# Side-chain preferences of a nanobody modelled against BolA

A leucine in a strand of the DNA-binding transcriptional regulator BolA offers its backbone for hydrogen bonding, beside a helix bearing two arginines. This site was the target for a ranked series of nanobody variants.

Target sequence: MNANAAPSDDAVAQALARVRVALAELSPTVLELEDESHRHEGHGGHRAGQLTHLRVRIVSEAFRGQGRLARHRAVNGLLADEIARGLHALAIEAKAPGE

Starting nanobody: EVQLLESGGGEVQPGGSLRLSCAASGFTFSSYSMSWYRQAPGKQREWVSTINRGGTTIYAESVKGRFTISRDNAKNTLYLQMSSLRAEDTAVYYCAALKFILDDGDVPTDEFYDYWGQGTLVTVKP

This is the structural model for those sequences.
Amino acid sequence: MNANAAPSDDAVAQALARVRVALAELSPTVLELEDESHRHEGHGGHRAGQLTHLRVRIVSEAFRGQGRLARHRAVNGLLADEIARGLHALAIEAKAPGE
Amino acid sequence: EVQLLESGGGEVQPGGSLRLSCAASGFTFSSYSMSWYRQAPGKQREWVSTINRGGTTIYAESVKGRFTISRDNAKNTLYLQMSSLRAEDTAVYYCAALKFILDDGDVPTDEFYDYWGQGTLVTVKP
């Protein structure tokens, strides 16, 4: 039990919640988010909790007929606020159902 | 009008050094990831290095440890410091700008880049 969770954990959780709301616009049947910021930053000591690296797996009929570039543009566009807040690395797996 | 203008190319002996610059105008430079590409005569254009808007740098294996990419957002300028140059580094070098973000390790296909420069020639003598 982590009774002393740092405020940074809440900030990342809030960022992920905003991402879920933003990507819900695509009516996904699968939406999996993974904060990867920890893998690209050092451990130990205090650090600001900031969503900087995100992996997205999203399945949505909205992607039907779109190529890879169009799918990346769509996801990036919906995440503009998080990009402005510091998100700068985004691993995207975007598919239509049955792909 | 968007412009990316490379400079600093020239002839150098093997083992020598050059610093390339790419002066950017017409867009918000600090909001873009910036890359260097190169194209040797008769070959396909190949990726060299990228620096994203967060400052993370990545390099093609063939140049790692010899080339350093950097940016100066106040001057809207991208740099490539090249050292320990080899004949295989002879190419036209291009800078390119990309607005949307990818994973740190991703090198996108050419169609993803929003802007390309005209290139500057680097010749490393045999």

All structures and binding outcomes were computed predictions, and none was measured. Residues are numbered sequentially along each chain, without an antibody numbering scheme.

In the starting model, the binder's CDR3 loop supplied most of the interface. Its Leu102 and Asp103 paired with the backbone of target Leu90, Ile101 packed alongside, and Phe100 and Phe112 lay against the target helix. Each candidate was made from the best design at that point, termed the parent sequence.

## 1. N52F+L102I

Relative to the starting design, N52F+L102I was predicted to bind far better, and it became the parent sequence. In CDR2, Asn52 had grazed target His88, whereas Phe52 made no consistent contact. In CDR3, Ile102 gave up the leucine's packing against target His72 but kept the backbone bond to Leu90. Binder Asp104 gained contact with target Ala89, and binder Asp103 no longer lay near the like charge of target Glu36. A β-branched isoleucine may suit strand pairing, although neither edit was tested alone.

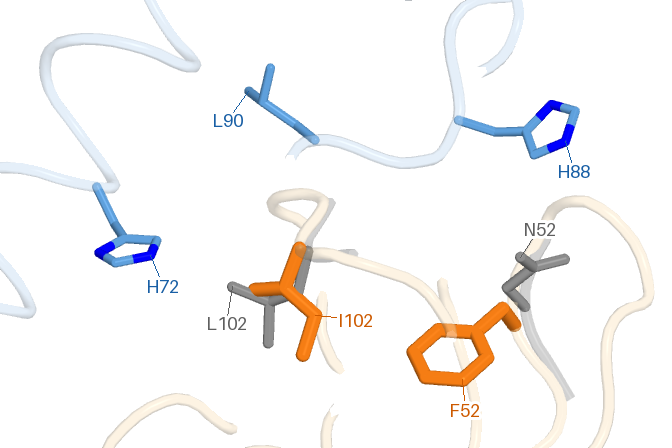
N52F+L102I beside target His72, His88 and Leu90, with old side chains gray, new ones orange and target residues blue. Throughout, dashed lines are the polar contacts of just the one model drawn; the text counts only contacts that most of the models share.

## 2. D104S+T109N

The prediction for D104S+T109N was sharply reduced binding. In the parent's CDR3, Asp104 had hydrogen-bonded to target His53 and touched Ala89, while Thr109 had hydrogen-bonded to target Arg68. The candidate could not be placed reliably. Both replacements remained polar, so reach, geometry or charge may have mattered at either position.

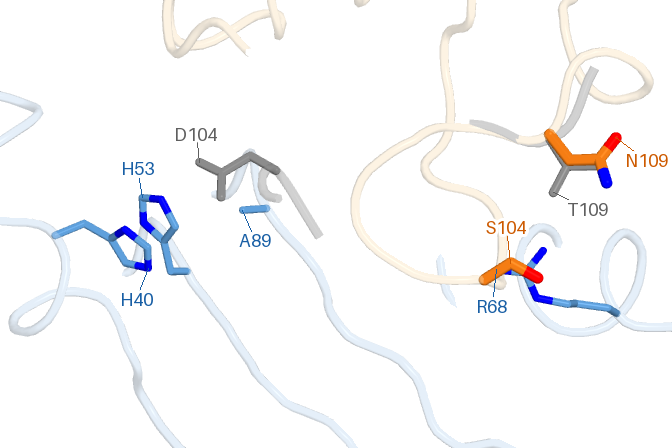
D104S+T109N laid onto the parent's pose, with target His40, His53, Arg68 and Ala89.

## 3. I102W

I102W appeared to leave modelled affinity far lower. Binder Ile102 had paired with the backbone of target Leu90, and with tryptophan no dependable complex emerged. The bulky indole probably hindered the close approach that backbone pairing requires.

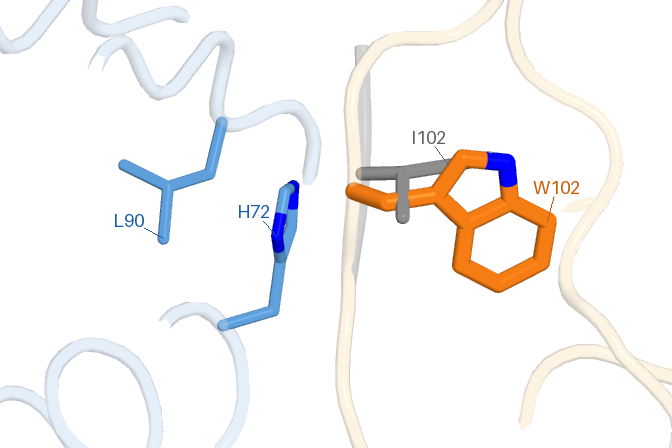
I102W with target His72 and Leu90.

## 4. G54D

The computed effect of G54D on binding was strongly negative. Gly54 in CDR2 had only brushed target His88, yet its replacement left the binding mode uncertain. So slight a contact explained little, though the loop may need glycine's small size or backbone freedom.

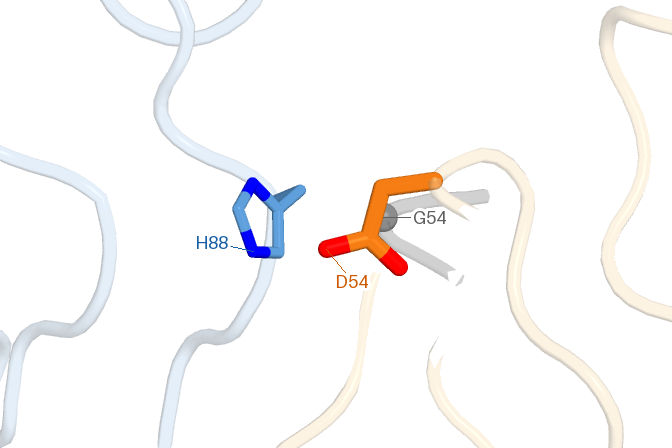
G54D with target His88.

## 5. I101A

I101A fell far behind the parent sequence in predicted binding. Binder Ile101 had nestled among target Ile83, Leu87, His88, Ala89 and Leu90, with a backbone hydrogen bond to Asn76. Alanine could in principle keep that bond, so the failure to obtain a credible pose pointed to lost hydrophobic packing.

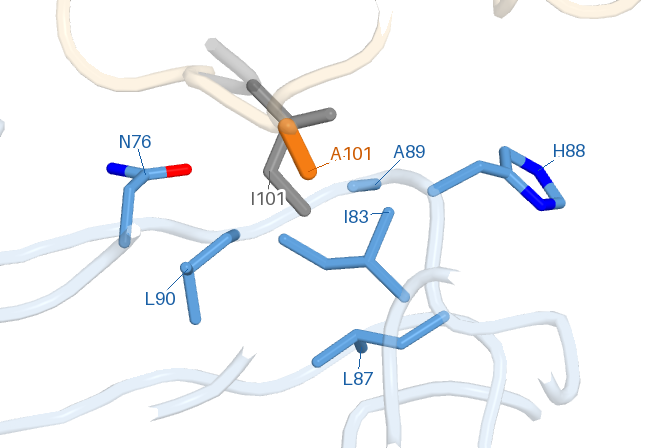
I101A with target Asn76, Ile83, Leu87, His88, Ala89 and Leu90.

## 6. D106E

Following D106E, the nanobody was expected to bind more tightly, and the edit was carried forward. Asp106 in CDR3 had lacked a stable partner, whereas Glu106 formed a salt bridge with target Arg68. The extra methylene presumably brought the same negative charge within reach of the arginine.

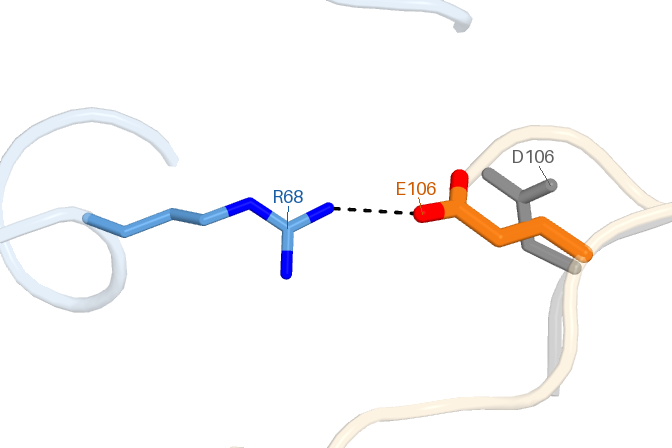
D106E with target Arg68.

## 7. D103Y+D114K

Relative to the parent sequence, D103Y+D114K was predicted to bind far worse. Binder Asp103 had paired with target Leu90 and rested against Ala91, and binder Asp114 had formed a salt bridge with target Arg73. The candidate had no trustworthy pose. Crowding at the strand and repulsion between lysine and arginine were both plausible, but could not be separated.

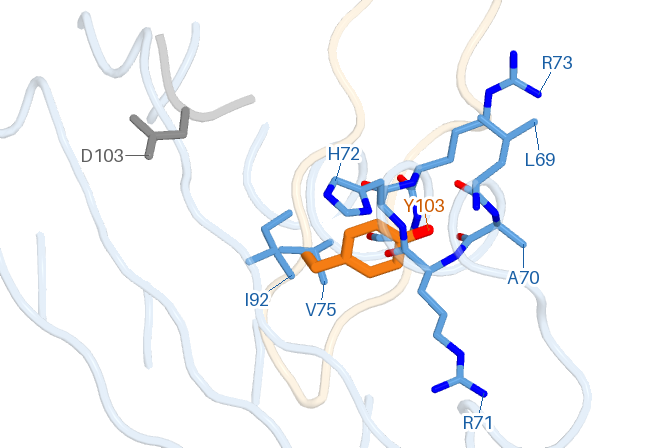
D103Y laid onto the parent's pose, with target Leu69 through Val75 and Ile92.

## 8. R53P

For R53P, the prediction was a large loss of binding. Arg53 in CDR2 had lain against target His88, and the proline variant found no well-defined placement. Proline removes a long side chain and constrains the backbone, and either change could have unsettled this loop.

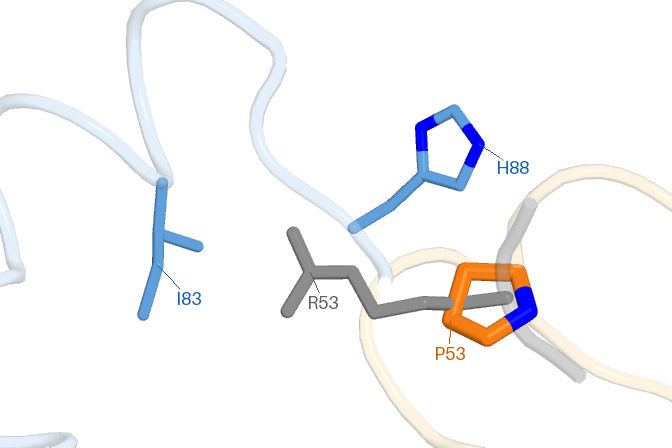
R53P laid onto the parent's pose, with target Ile83 and His88.

## 9. G54D+D114K

G54D+D114K seemed to leave computed affinity much lower. Binder Gly54 had skimmed target His88 and binder Asp114 had paired with target Arg73, but the new contacts could not be assigned. Since G54D alone had already been very damaging, this candidate said little about the charge reversal.

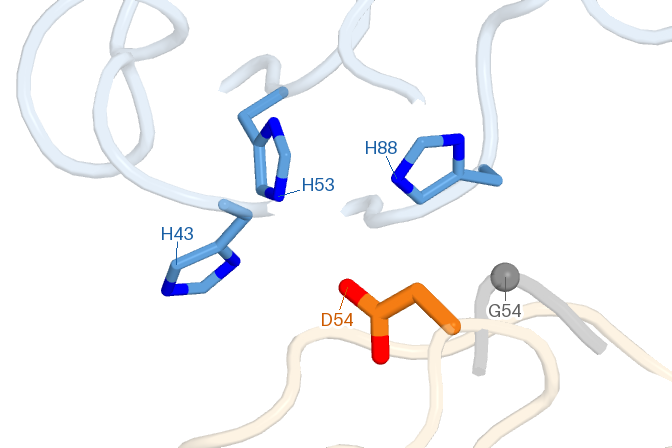
G54D with target His43, His53 and His88.

## 10. F112Q

The predicted effect of F112Q on binding was negative. Binder Phe112 had covered target Arg68, Leu69 and His72, while Gln112 scarcely reached Leu69. Binder Ile101 also lost contact with target Leu87, and binder Thr109 lost its hydrogen bond to target Arg68. A flexible amide apparently substituted poorly for the broad nonpolar ring, which may also have braced the loop.

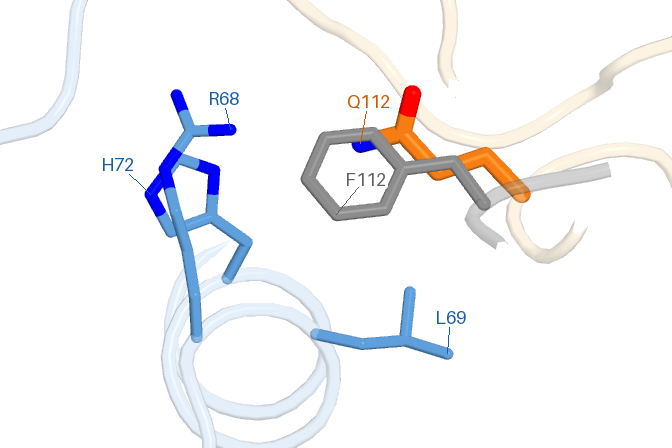
F112Q with target Arg68, Leu69 and His72.

## 11. E111M

E111M greatly underperformed the parent sequence in modelled binding. Glu111 in CDR3 had made only glancing contact with target Leu69, yet exchanging its charge for a nonpolar side chain left the complex poorly defined. The contacts did not explain this result.

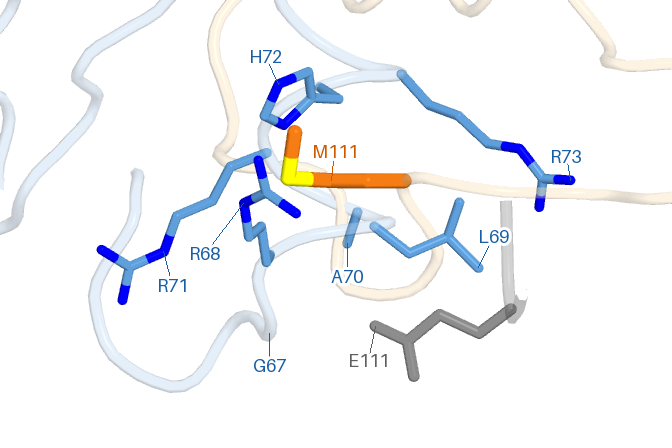
E111M laid onto the parent's pose, with target Gly67 through Arg73.

## 12. F100S

After F100S, the nanobody was expected to bind far less tightly. Binder Phe100 had spanned target Leu69, His72, Arg73 and Asn76, and serine yielded no reliable arrangement. A small polar side chain probably buried too little of this helical face.

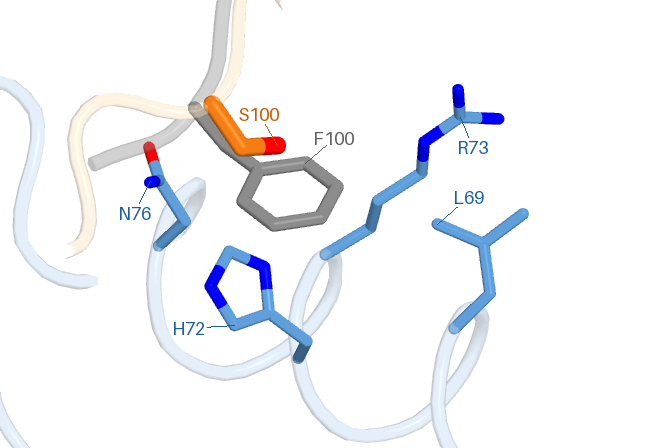
F100S with target Leu69, His72, Arg73 and Asn76.

## 13. T109I

Compared with the parent sequence, T109I was predicted to bind far worse. Binder Thr109 had hydrogen-bonded to target Arg68. Isoleucine instead pressed against target Arg68, Leu69 and His72, and the nanobody shifted position. The added packing apparently did not compensate for losing the hydroxyl group and disturbing the pose.

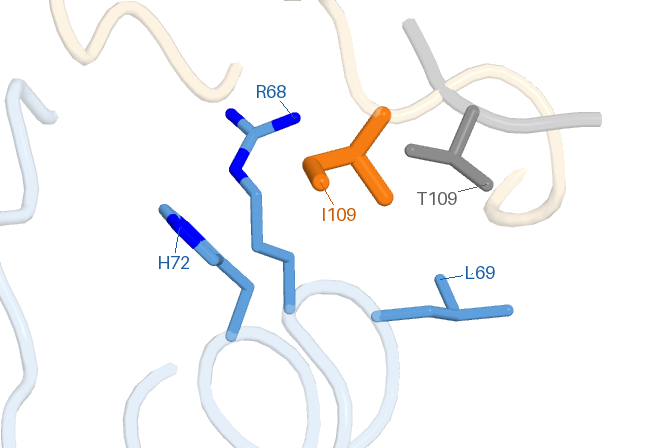
T109I with the old binder laid onto the new pose, beside target Arg68, Leu69 and His72.

## 14. D114N

The prediction for D114N was essentially unchanged binding, and the parent sequence was retained. Binder Asp114 had formed a salt bridge with target Arg73, whereas the similarly sized, neutral asparagine had no persistent contact. The bridge thus seemed dispensable, as ion pairs exposed to water often are.

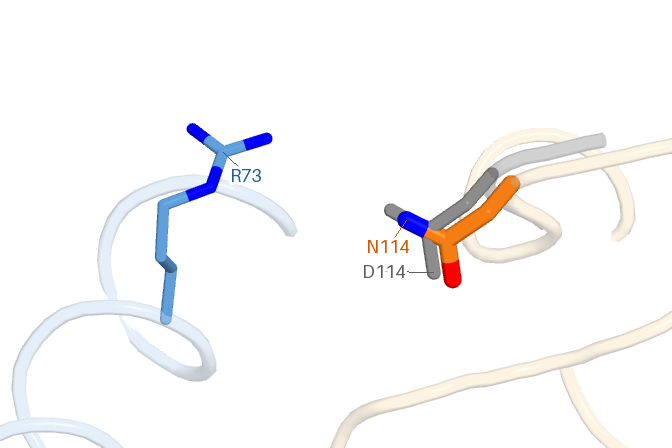
D114N with target Arg73.

## 15. R53Y

R53Y appeared to lower modelled affinity greatly. The contact between binder Arg53 and target His88 gave way to an indeterminate pose, even though tyrosine can stack against histidine. Together with the proline result, this suggested a preference for arginine's flexible reach or positive charge.

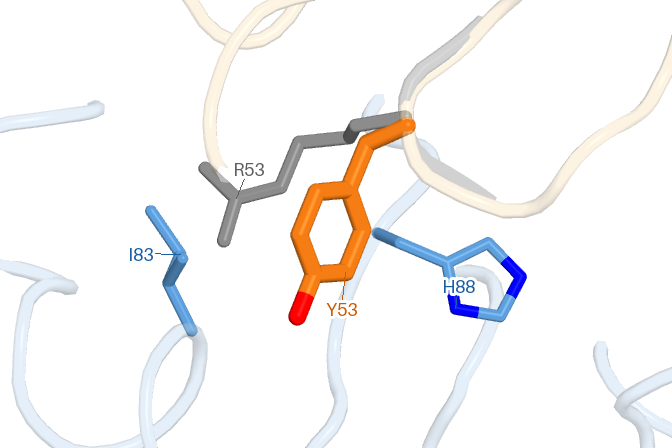
R53Y laid onto the parent's pose, with target Ile83 and His88.

## 16. F100L

The computed effect of F100L on binding was strongly positive, and this candidate became the parent sequence. Binder Leu100 kept the contacts with target His72, Arg73 and Asn76 but relinquished Leu69, while binder Ile101 ceased to touch target Leu87. These losses did not themselves explain the gain. Leucine may have fitted the helix more comfortably than a rigid ring, while providing nonpolar bulk that serine lacked.

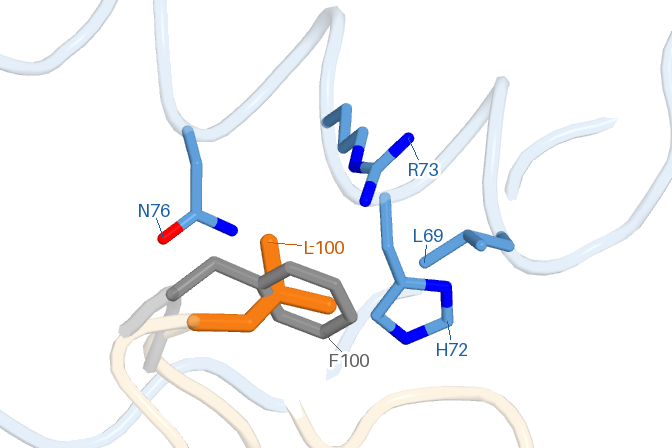
F100L with target Leu69, His72, Arg73 and Asn76.

## 17. L100F+I102F

L100F+I102F ranked far below the parent sequence in predicted binding. Binder Leu100 had rested on target His72, Arg73 and Asn76, and binder Ile102 had paired with target Leu90. With both replaced, no convincing complex was obtained. The pair reversed the preceding edit and added a second ring nearby, possibly crowding the helix.

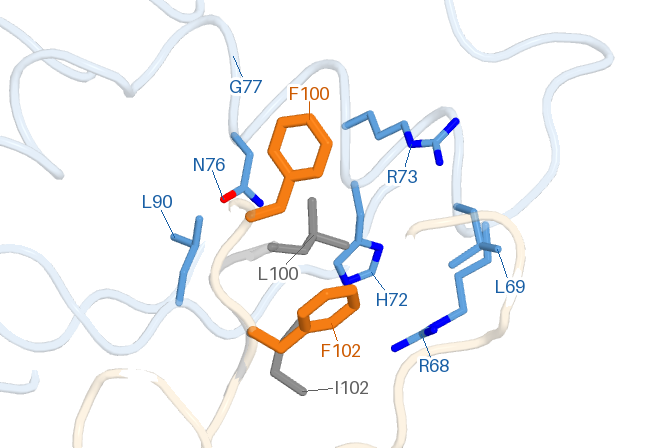
L100F+I102F with target residues including Leu69, His72, Arg73, Asn76 and Leu90.

## 18. I102F

Following I102F alone, the nanobody was expected to bind much less tightly. Binder Phe102 preserved the backbone bond to target Leu90 and added packing against His72, so the penalty arose without an evident loss of contact. As with tryptophan, an aromatic ring may have strained a segment better served by a compact aliphatic residue.

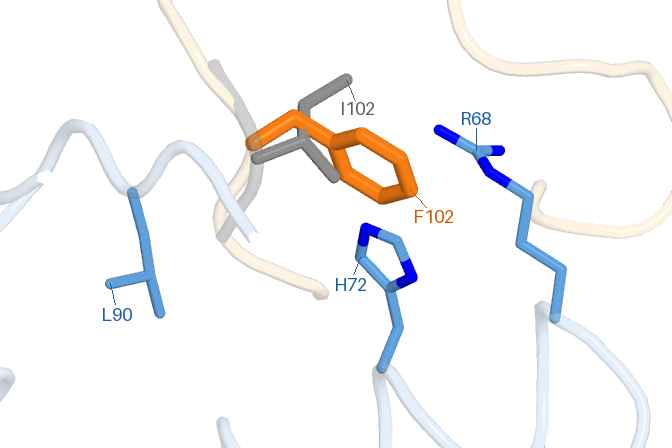
I102F with target Arg68, His72 and Leu90.

## The resulting design and the preferences of BolA

The best design overall was candidate 16, which carried N52F+F100L+L102I+D106E. Its interface was modelled with confidence, and it was predicted to bind far better than the start.

Final sequence: EVQLLESGGGEVQPGGSLRLSCAASGFTFSSYSMSWYRQAPGKQREWVSTIFRGGTTIYAESVKGRFTISRDNAKNTLYLQMSSLRAEDTAVYYCAALKLIIDDGEVPTDEFYDYWGQGTLVTVKP

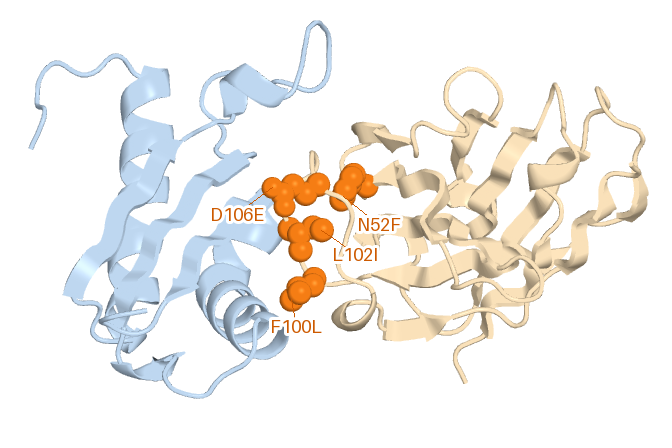
The whole final complex, with the target pale blue, the binder pale orange and side chains that differ from the start as orange spheres.

The predictions favored a CDR3 that engaged both strand and helix. Along the strand, binder Ile102 and Asp103 paired with the backbone of target Leu90. They were flanked by hydrophobic Ile101, which filled the patch around target Ile83, and by Asp104, which hydrogen-bonded to target His53. Residues 103 and 104 were changed only alongside other edits, so their side-chain preferences remained less certain.

Against the helix, the models preferred a medium-sized aliphatic residue at binder position 100, an aromatic ring at 112, and a threonine at 109 to hydrogen-bond with target Arg68. Glutamate was favored over aspartate at binder position 106, although its salt bridge was not among the main contacts of the final model. In CDR2, Arg53 and Gly54 were best retained beside target His88.

The predictions disfavored aromatic residues at binder position 102, very small side chains at 100 or 101, and the nonpolar replacements tried at 109 and 111, while tolerating a neutral amide at 114. Overall, they favored side chains of suitable shape and reach over those that simply touched more of BolA.